Engineer: The target is a DUF1905 domain-containing protein from an unclassified Armatimonadota. Its sequence: MEIPFEAVAFEWRGPAPFLFARLPEEAAAQVRAVARELSYGWGCITCTVTVGDTTVKTSLMPKDGGYLVPLKVDLQRAENLTVDSVVVGTVRLGSG
The starting antibody Fv, VH then VL: VH: QVQLVQSGAEVKKPGSSVKVSCKASGGSFSKYPISWVRQAPGQGLEWMGGIMLDLGFINYAQKFQGRVTITADESTSTAYMELSSLRSEDTAVYYCARHYMGGGEINGMDIWGQGTMVTVSS VL: DIQMTQSPSTLSASVGDRVTITCRASQSIIDHLAWYQQKPGKAPKLLIYKASTLQSGVPSRFSGSGSGTEFTLTISSLQPDDFATYYCQQYLELPDTFGGGTKVEIK
Structures and binding effects here are all computed, plausible estimates from a prediction model, and none is a laboratory measurement. Residues count sequentially along each chain; H: and L: mark the antibody's, and unprefixed residues are the target's.

Engineer: The first design changes H:I58H in CDR-H2. What does the isoleucine touch?

Analyst: H:I58 packs against W12, on a target strand. The change is expected to reduce affinity strongly, so the starting antibody remains the current lead. The model cannot place the histidine variant reliably, so there are no new contacts to read. A likely reason is polarity: histidine suits a nonpolar contact with tryptophan less well than isoleucine does.

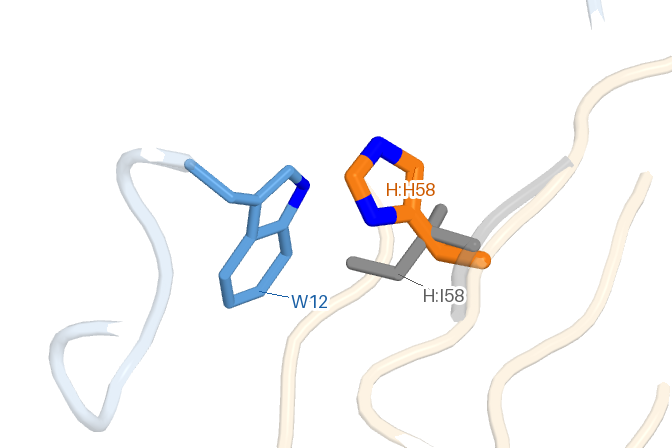
H:I58H near target W12, with the old side chain gray, the new one orange and target residues blue; the variant is laid onto the earlier design's pose. These views use one predicted model apiece and draw its polar contacts as dashes; only those that persist from model to model count as bonds in the text.

Engineer: Next is L:L94Y, in CDR-L3. What is there now?

Analyst: The leucine rests on W42, in a target loop. Affinity is expected to stay about the same, and the current lead is kept. The tyrosine packs on P62 instead, while H:W47 gains contact with W42 and L:Q27 now packs on and hydrogen-bonds to R36. Swapping one nonpolar contact for another may explain the near tie.

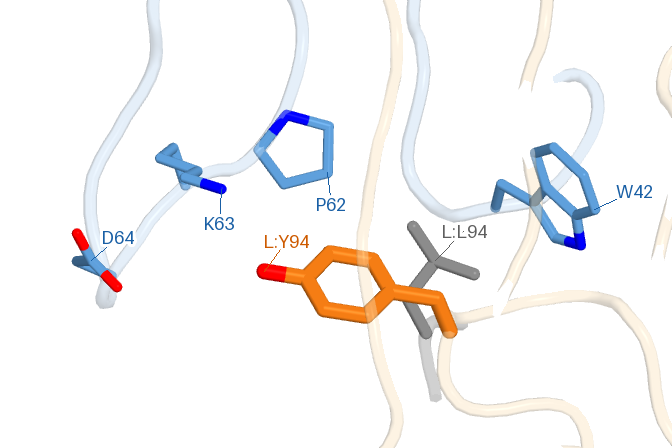
L:L94Y with target W42, P62, K63 and D64.

Engineer: And H:M52R, back in CDR-H2?

Analyst: H:M52 only grazes W42. Even so, arginine here is expected to cut affinity sharply, and the current lead stands. The model gives no dependable placement for the variant. Perhaps a charged, longer side chain fits poorly in this largely nonpolar area around W42.

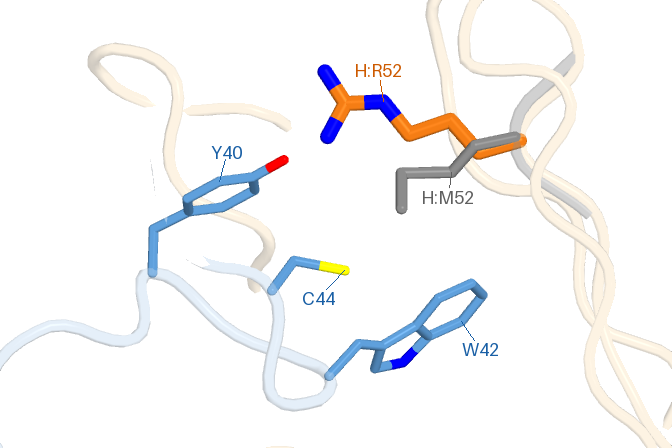
H:M52R near target Y40, W42 and C44, with the variant laid onto the earlier design's pose.

Engineer: L:Y91N swaps a large aromatic residue in CDR-L3 for a small polar one. What does the tyrosine contribute?

Analyst: Its recorded contact is a backbone-to-backbone hydrogen bond with W42. The change is expected to enhance affinity, and this design becomes the current lead. The backbone bond survives. Elsewhere, H:I51 and H:I58 reach P15 and L:Q27 hydrogen-bonds to R36, though L:D96 no longer packs on W42. These gains may help, but the contacts at position 91 itself do not explain the improvement.

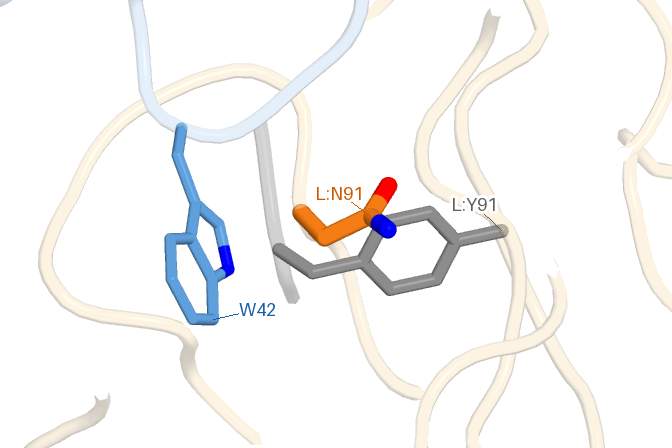
L:Y91N beside target W42.

Engineer: On that lead, what about H:F57M in CDR-H2?

Analyst: The phenylalanine covers W42, C44, M61 and P62, touching both loop and strand. Its replacement by methionine is predicted to reduce affinity greatly, and the current lead does not change. The new complex is too uncertain to interpret. Since methionine is also nonpolar, the loss of the aromatic ring is a plausible cause.

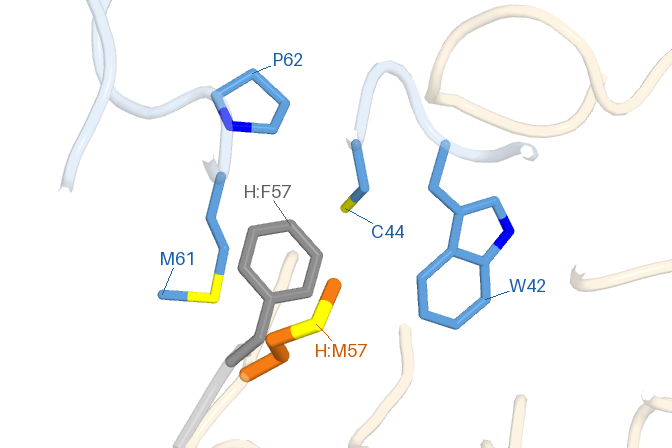
H:F57M near target W42, C44, M61 and P62, with the variant laid onto the earlier design's pose.

Engineer: The following design pairs H:L55V/F57L. What are the two old contacts?

Analyst: H:L55 packs on M61, and H:F57 makes the broad contact just described. Together the changes are expected to reduce affinity, so the current lead holds. Valine still meets M61, but leucine at 57 reaches only W42 and M61. H:I58 gains G14 and L:D96 regains W42, without rescuing the design. Smaller side chains probably cover less of the surface, though the pair cannot be separated.

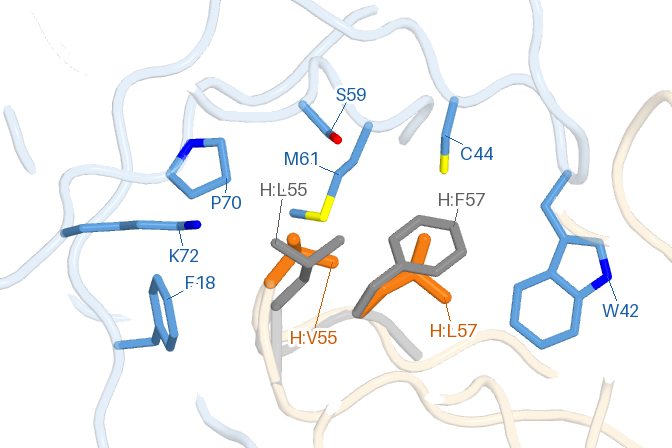
H:L55V/F57L with target F18, W42, C44, S59, M61, P70 and K72.

Engineer: Then L:I30D, in CDR-L1?

Analyst: H-chain contacts aside, L:I30 lies against E37, on a target helix. Aspartate there is expected to lower affinity severely; the current lead is retained. No trustworthy position emerges for the variant. Two negative charges, the new aspartate and E37, would likely repel each other.

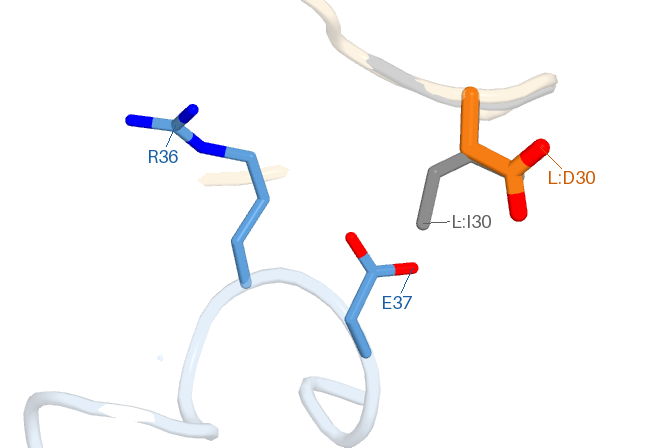
L:I30D near target R36 and E37, with the variant laid onto the earlier design's pose.

Engineer: H:L55N tests position 55 alone. Does M61 still matter?

Analyst: M61 is what the leucine packs on, yet affinity is expected to be about equal after the change. The current lead stays in place. Asparagine packs on P70 instead, H:M52 takes up contact with M61, and the backbones of H:G56 and H:I58 hydrogen-bond to W12 and K63. Those gains may offset the lost leucine contact.

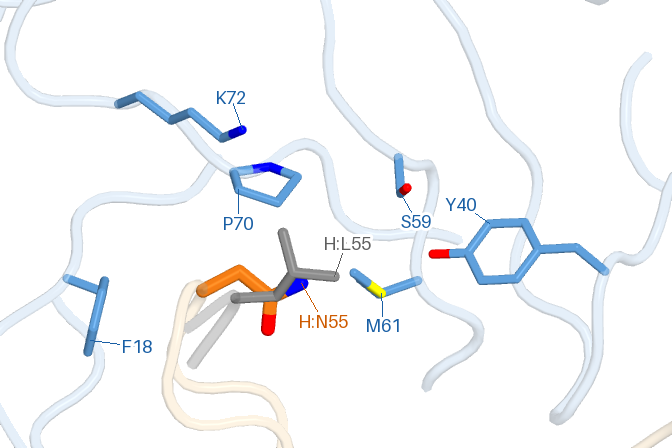
H:L55N with target F18, Y40, S59, M61, P70 and K72.

Engineer: Now CDR-H3, with H:I106P. What does the isoleucine do?

Analyst: It packs on Y40, G41 and W42, and its backbone hydrogen-bonds with that of Y40. Proline is expected to weaken binding drastically, leaving the current lead as it was. The model finds no convincing arrangement to read. Proline restricts the backbone, which may disturb the pairing with Y40.

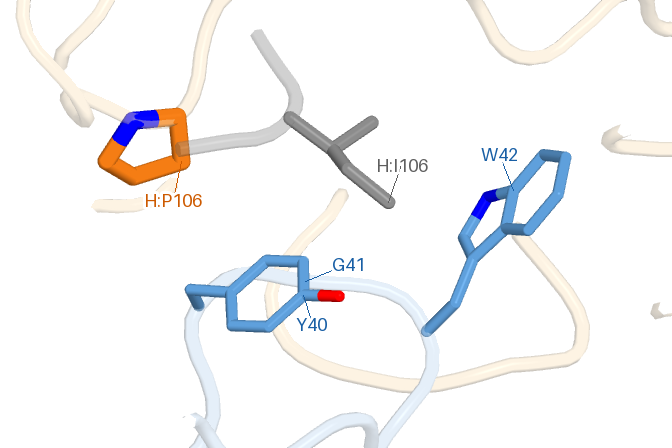
H:I106P near target Y40, G41 and W42, with the variant laid onto the earlier design's pose.

Engineer: L:L92A trims a leucine in CDR-L3. What holds that residue?

Analyst: Its backbone hydrogen-bonds to S39 and pairs with the backbones of W42 and G43. The alanine is expected to reduce affinity, so the current lead goes on. Pairing with W42 and G43 persists, but the bond to S39 disappears, as does L:Q27's hydrogen bond to R36. Losing those polar contacts is a reasonable explanation.

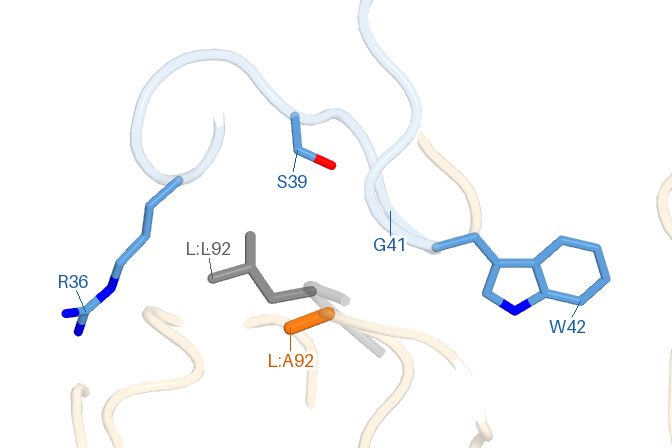
L:L92A with target R36, S39, G41 and W42.

Engineer: Two small CDR-H2 changes come together in H:G50A/D54E. What do they replace?

Analyst: Very little direct contact: H:G50 brushes W42 and H:D54 brushes F18. The combination is nevertheless predicted to reduce affinity, and the current lead is unchanged. Alanine now packs on W42, as does L:D96, while glutamate still only skims F18. H:F57 loses P62 and L:L92 loses its backbone bond to S39. Extra bulk at 50 may shift neighbors, but neither change is isolated.

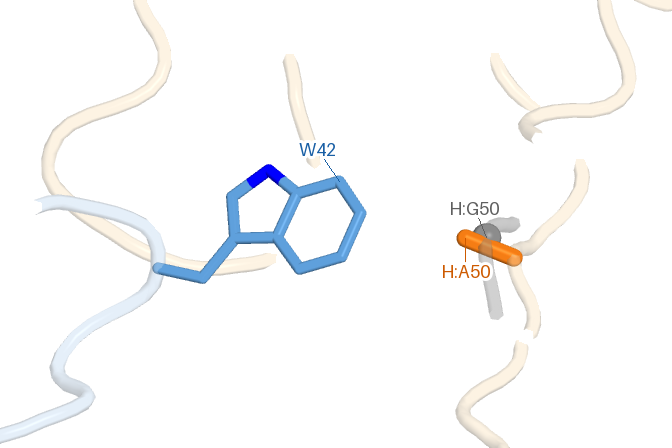
H:G50A beside target W42.

Engineer: What of H:F57Y/H99D, spanning CDR-H2 and CDR-H3?

Analyst: H:F57 covers W42, C44, M61 and P62, and H:H99 also packs on W42. Affinity is expected to fall steeply, and the current lead remains. With no reliable placement, new contacts are unknown. Both replacements add polarity or charge near nonpolar surface, a possible cause, but their effects cannot be told apart.

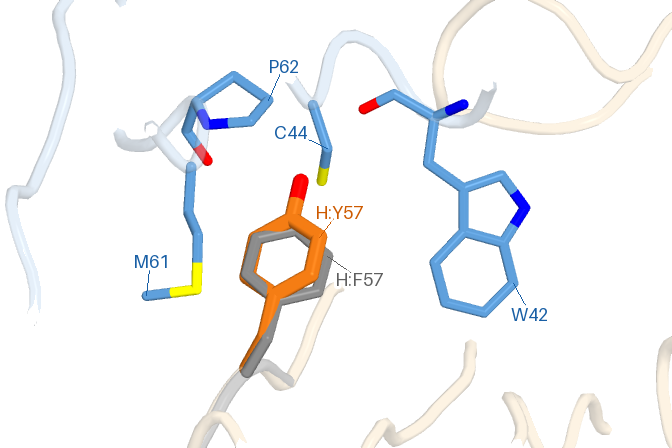
H:F57Y near target W42, C44, M61 and P62, with the variant laid onto the earlier design's pose.

Engineer: L:L92M keeps a nonpolar side chain of similar size. What is at stake?

Analyst: The same backbone bonds, to S39, W42 and G43. This change too is expected to reduce affinity, and the current lead carries on. Methionine packs on R36 and L:D96 on W42, but the bond to S39 and L:Q27's bond to R36 are missing, just as with alanine. Those shared losses may matter more than side-chain size.

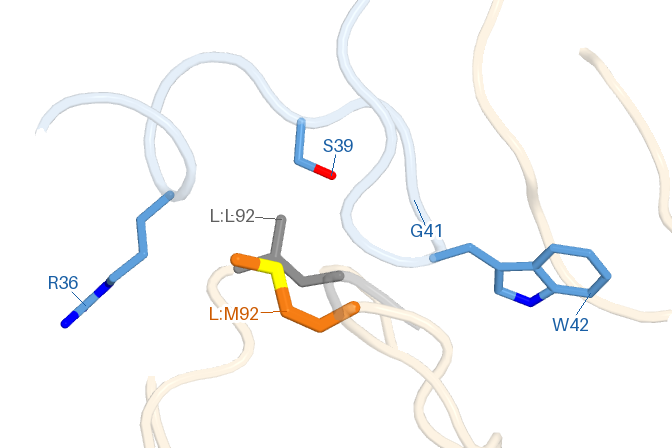
L:L92M with target R36, S39, G41 and W42.

Engineer: Next door is L:E93L. Doesn't the glutamate have a charge partner?

Analyst: In the starting antibody it forms a salt bridge with R36, but in the current lead it only lightly touches W42 and G43. Leucine is expected to enhance affinity, and this design takes over as the current lead. It makes light contact with A35, R36, S39, W42 and G43. H:I58's backbone bonds to K63 and H:N59's side chain to the backbone of P62, while H:I51 loses P15 and L:H32 loses Y40. The wider nonpolar contact plausibly helps.

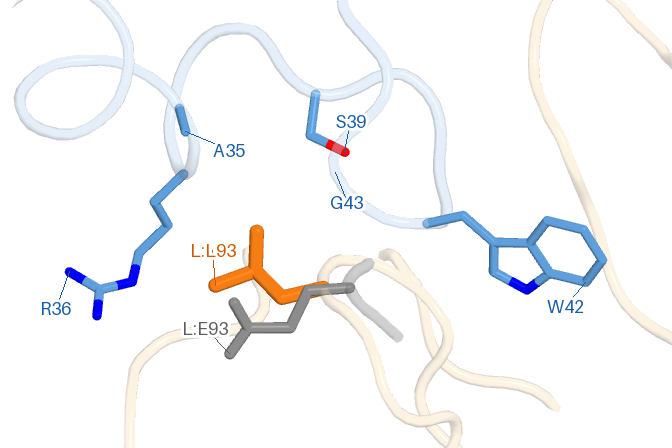
L:E93L with target A35, R36, S39, W42 and G43.

Engineer: H:G50V puts a larger side chain at 50, on its own this time. What changes?

Analyst: The glycine barely meets W42. Valine is expected to reduce affinity markedly, so the current lead persists. It does pack on W42, and L:H32 returns to Y40, but H:W47 loses its own contact with W42. The added bulk probably crowds this spot.

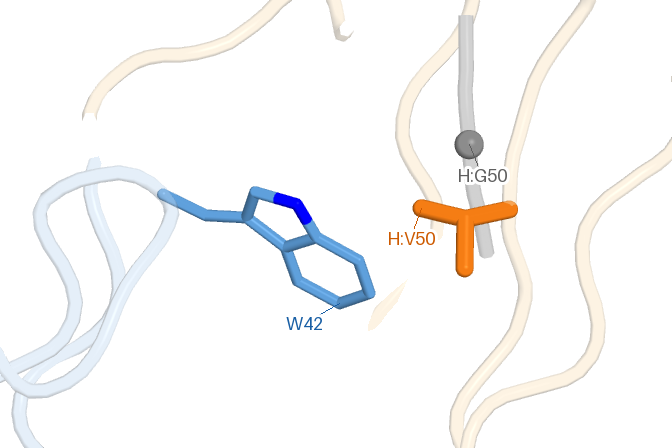
H:G50V beside target W42.

Engineer: And H:I51L/L:L93P, one change on each chain?

Analyst: H:I51 slightly touches W42, and L:L93 makes the light contacts just listed. Jointly they are expected to diminish affinity heavily; the current lead is untouched. H:L51 still grazes W42, but L:P93 reaches only W42 and G43. L:H32 gains Y40, while H:F57 loses C44 and H:I58 loses W12 and its bond to K63. Proline's rigidity may contribute, but the pair hides each share.

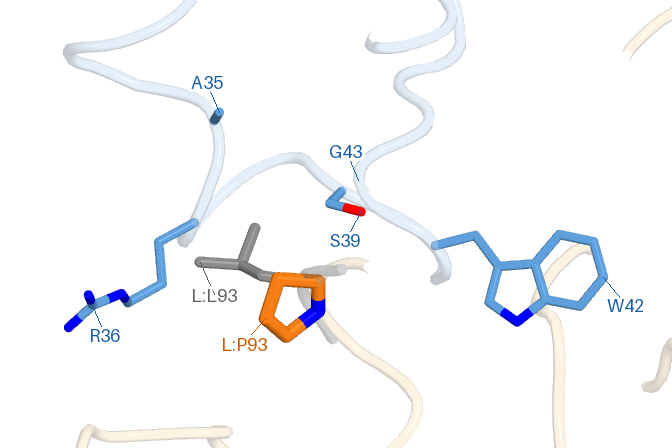
L:L93P with target A35, R36, S39, W42 and G43.

Engineer: H:Y32D/E105R joins CDR-H1 to CDR-H3. What do those residues do?

Analyst: H:Y32 has no steady target contact, and H:E105 packs on Y40. Together the changes are expected to enhance affinity, and the design becomes the current lead. Aspartate 32 remains without steady contact, and arginine 105 still packs on Y40. H:M52 gains W42, H:L55 gains S59 and L:H32 gains Y40. Those added contacts may help, but credit cannot be split between the two changes.

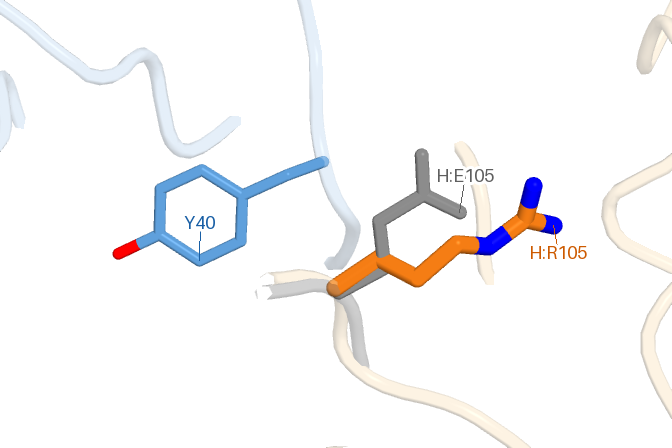
H:E105R beside target Y40.

Engineer: Where does that leave the overall best?

Analyst: It is this last design, carrying L:Y91N, L:E93L and H:Y32D/E105R, with a predicted affinity far better than the start's.
Its sequence, VH then VL: VH: QVQLVQSGAEVKKPGSSVKVSCKASGGSFSKDPISWVRQAPGQGLEWMGGIMLDLGFINYAQKFQGRVTITADESTSTAYMELSSLRSEDTAVYYCARHYMGGGRINGMDIWGQGTMVTVSS VL: DIQMTQSPSTLSASVGDRVTITCRASQSIIDHLAWYQQKPGKAPKLLIYKASTLQSGVPSRFSGSGSGTEFTLTISSLQPDDFATYYCQQNLLLPDTFGGGTKVEIK

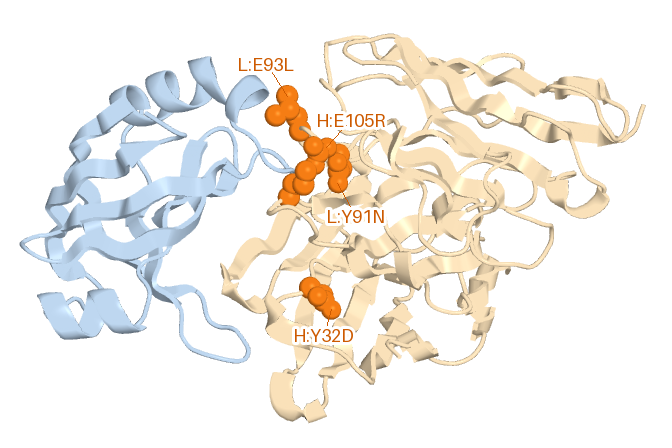
The whole final complex, target pale blue and binder pale orange, with side chains that differ from the start as orange spheres.

Engineer: So what does this target want from a binder?

Analyst: The predictions favor a nonpolar CDR-H2 around W42, W12 and M61. Position H:57 favors phenylalanine: methionine alone does badly, and leucine and tyrosine do poorly in combinations. H:58 prefers isoleucine to histidine, and H:52 methionine to arginine. H:50 favors glycine; valine hurts, and alanine does no better alongside H:D54E. H:55 is more forgiving, since leucine and asparagine come out about even.

In CDR-H3, H:I106 should keep its packing and backbone bond; avoid proline. Arginine at H:105 looks favorable against Y40, but only as tested with H:Y32D.

On the light chain, L:92 favors leucine over alanine or methionine, with its backbone bonds to S39, W42 and G43 intact. L:91 favors asparagine over tyrosine, for reasons the contacts leave open, and L:93 leucine over glutamate. Proline at L:93 looks risky, though it was tried only with H:I51L. L:94 accepts leucine or tyrosine. Near E37, L:30 should avoid aspartate.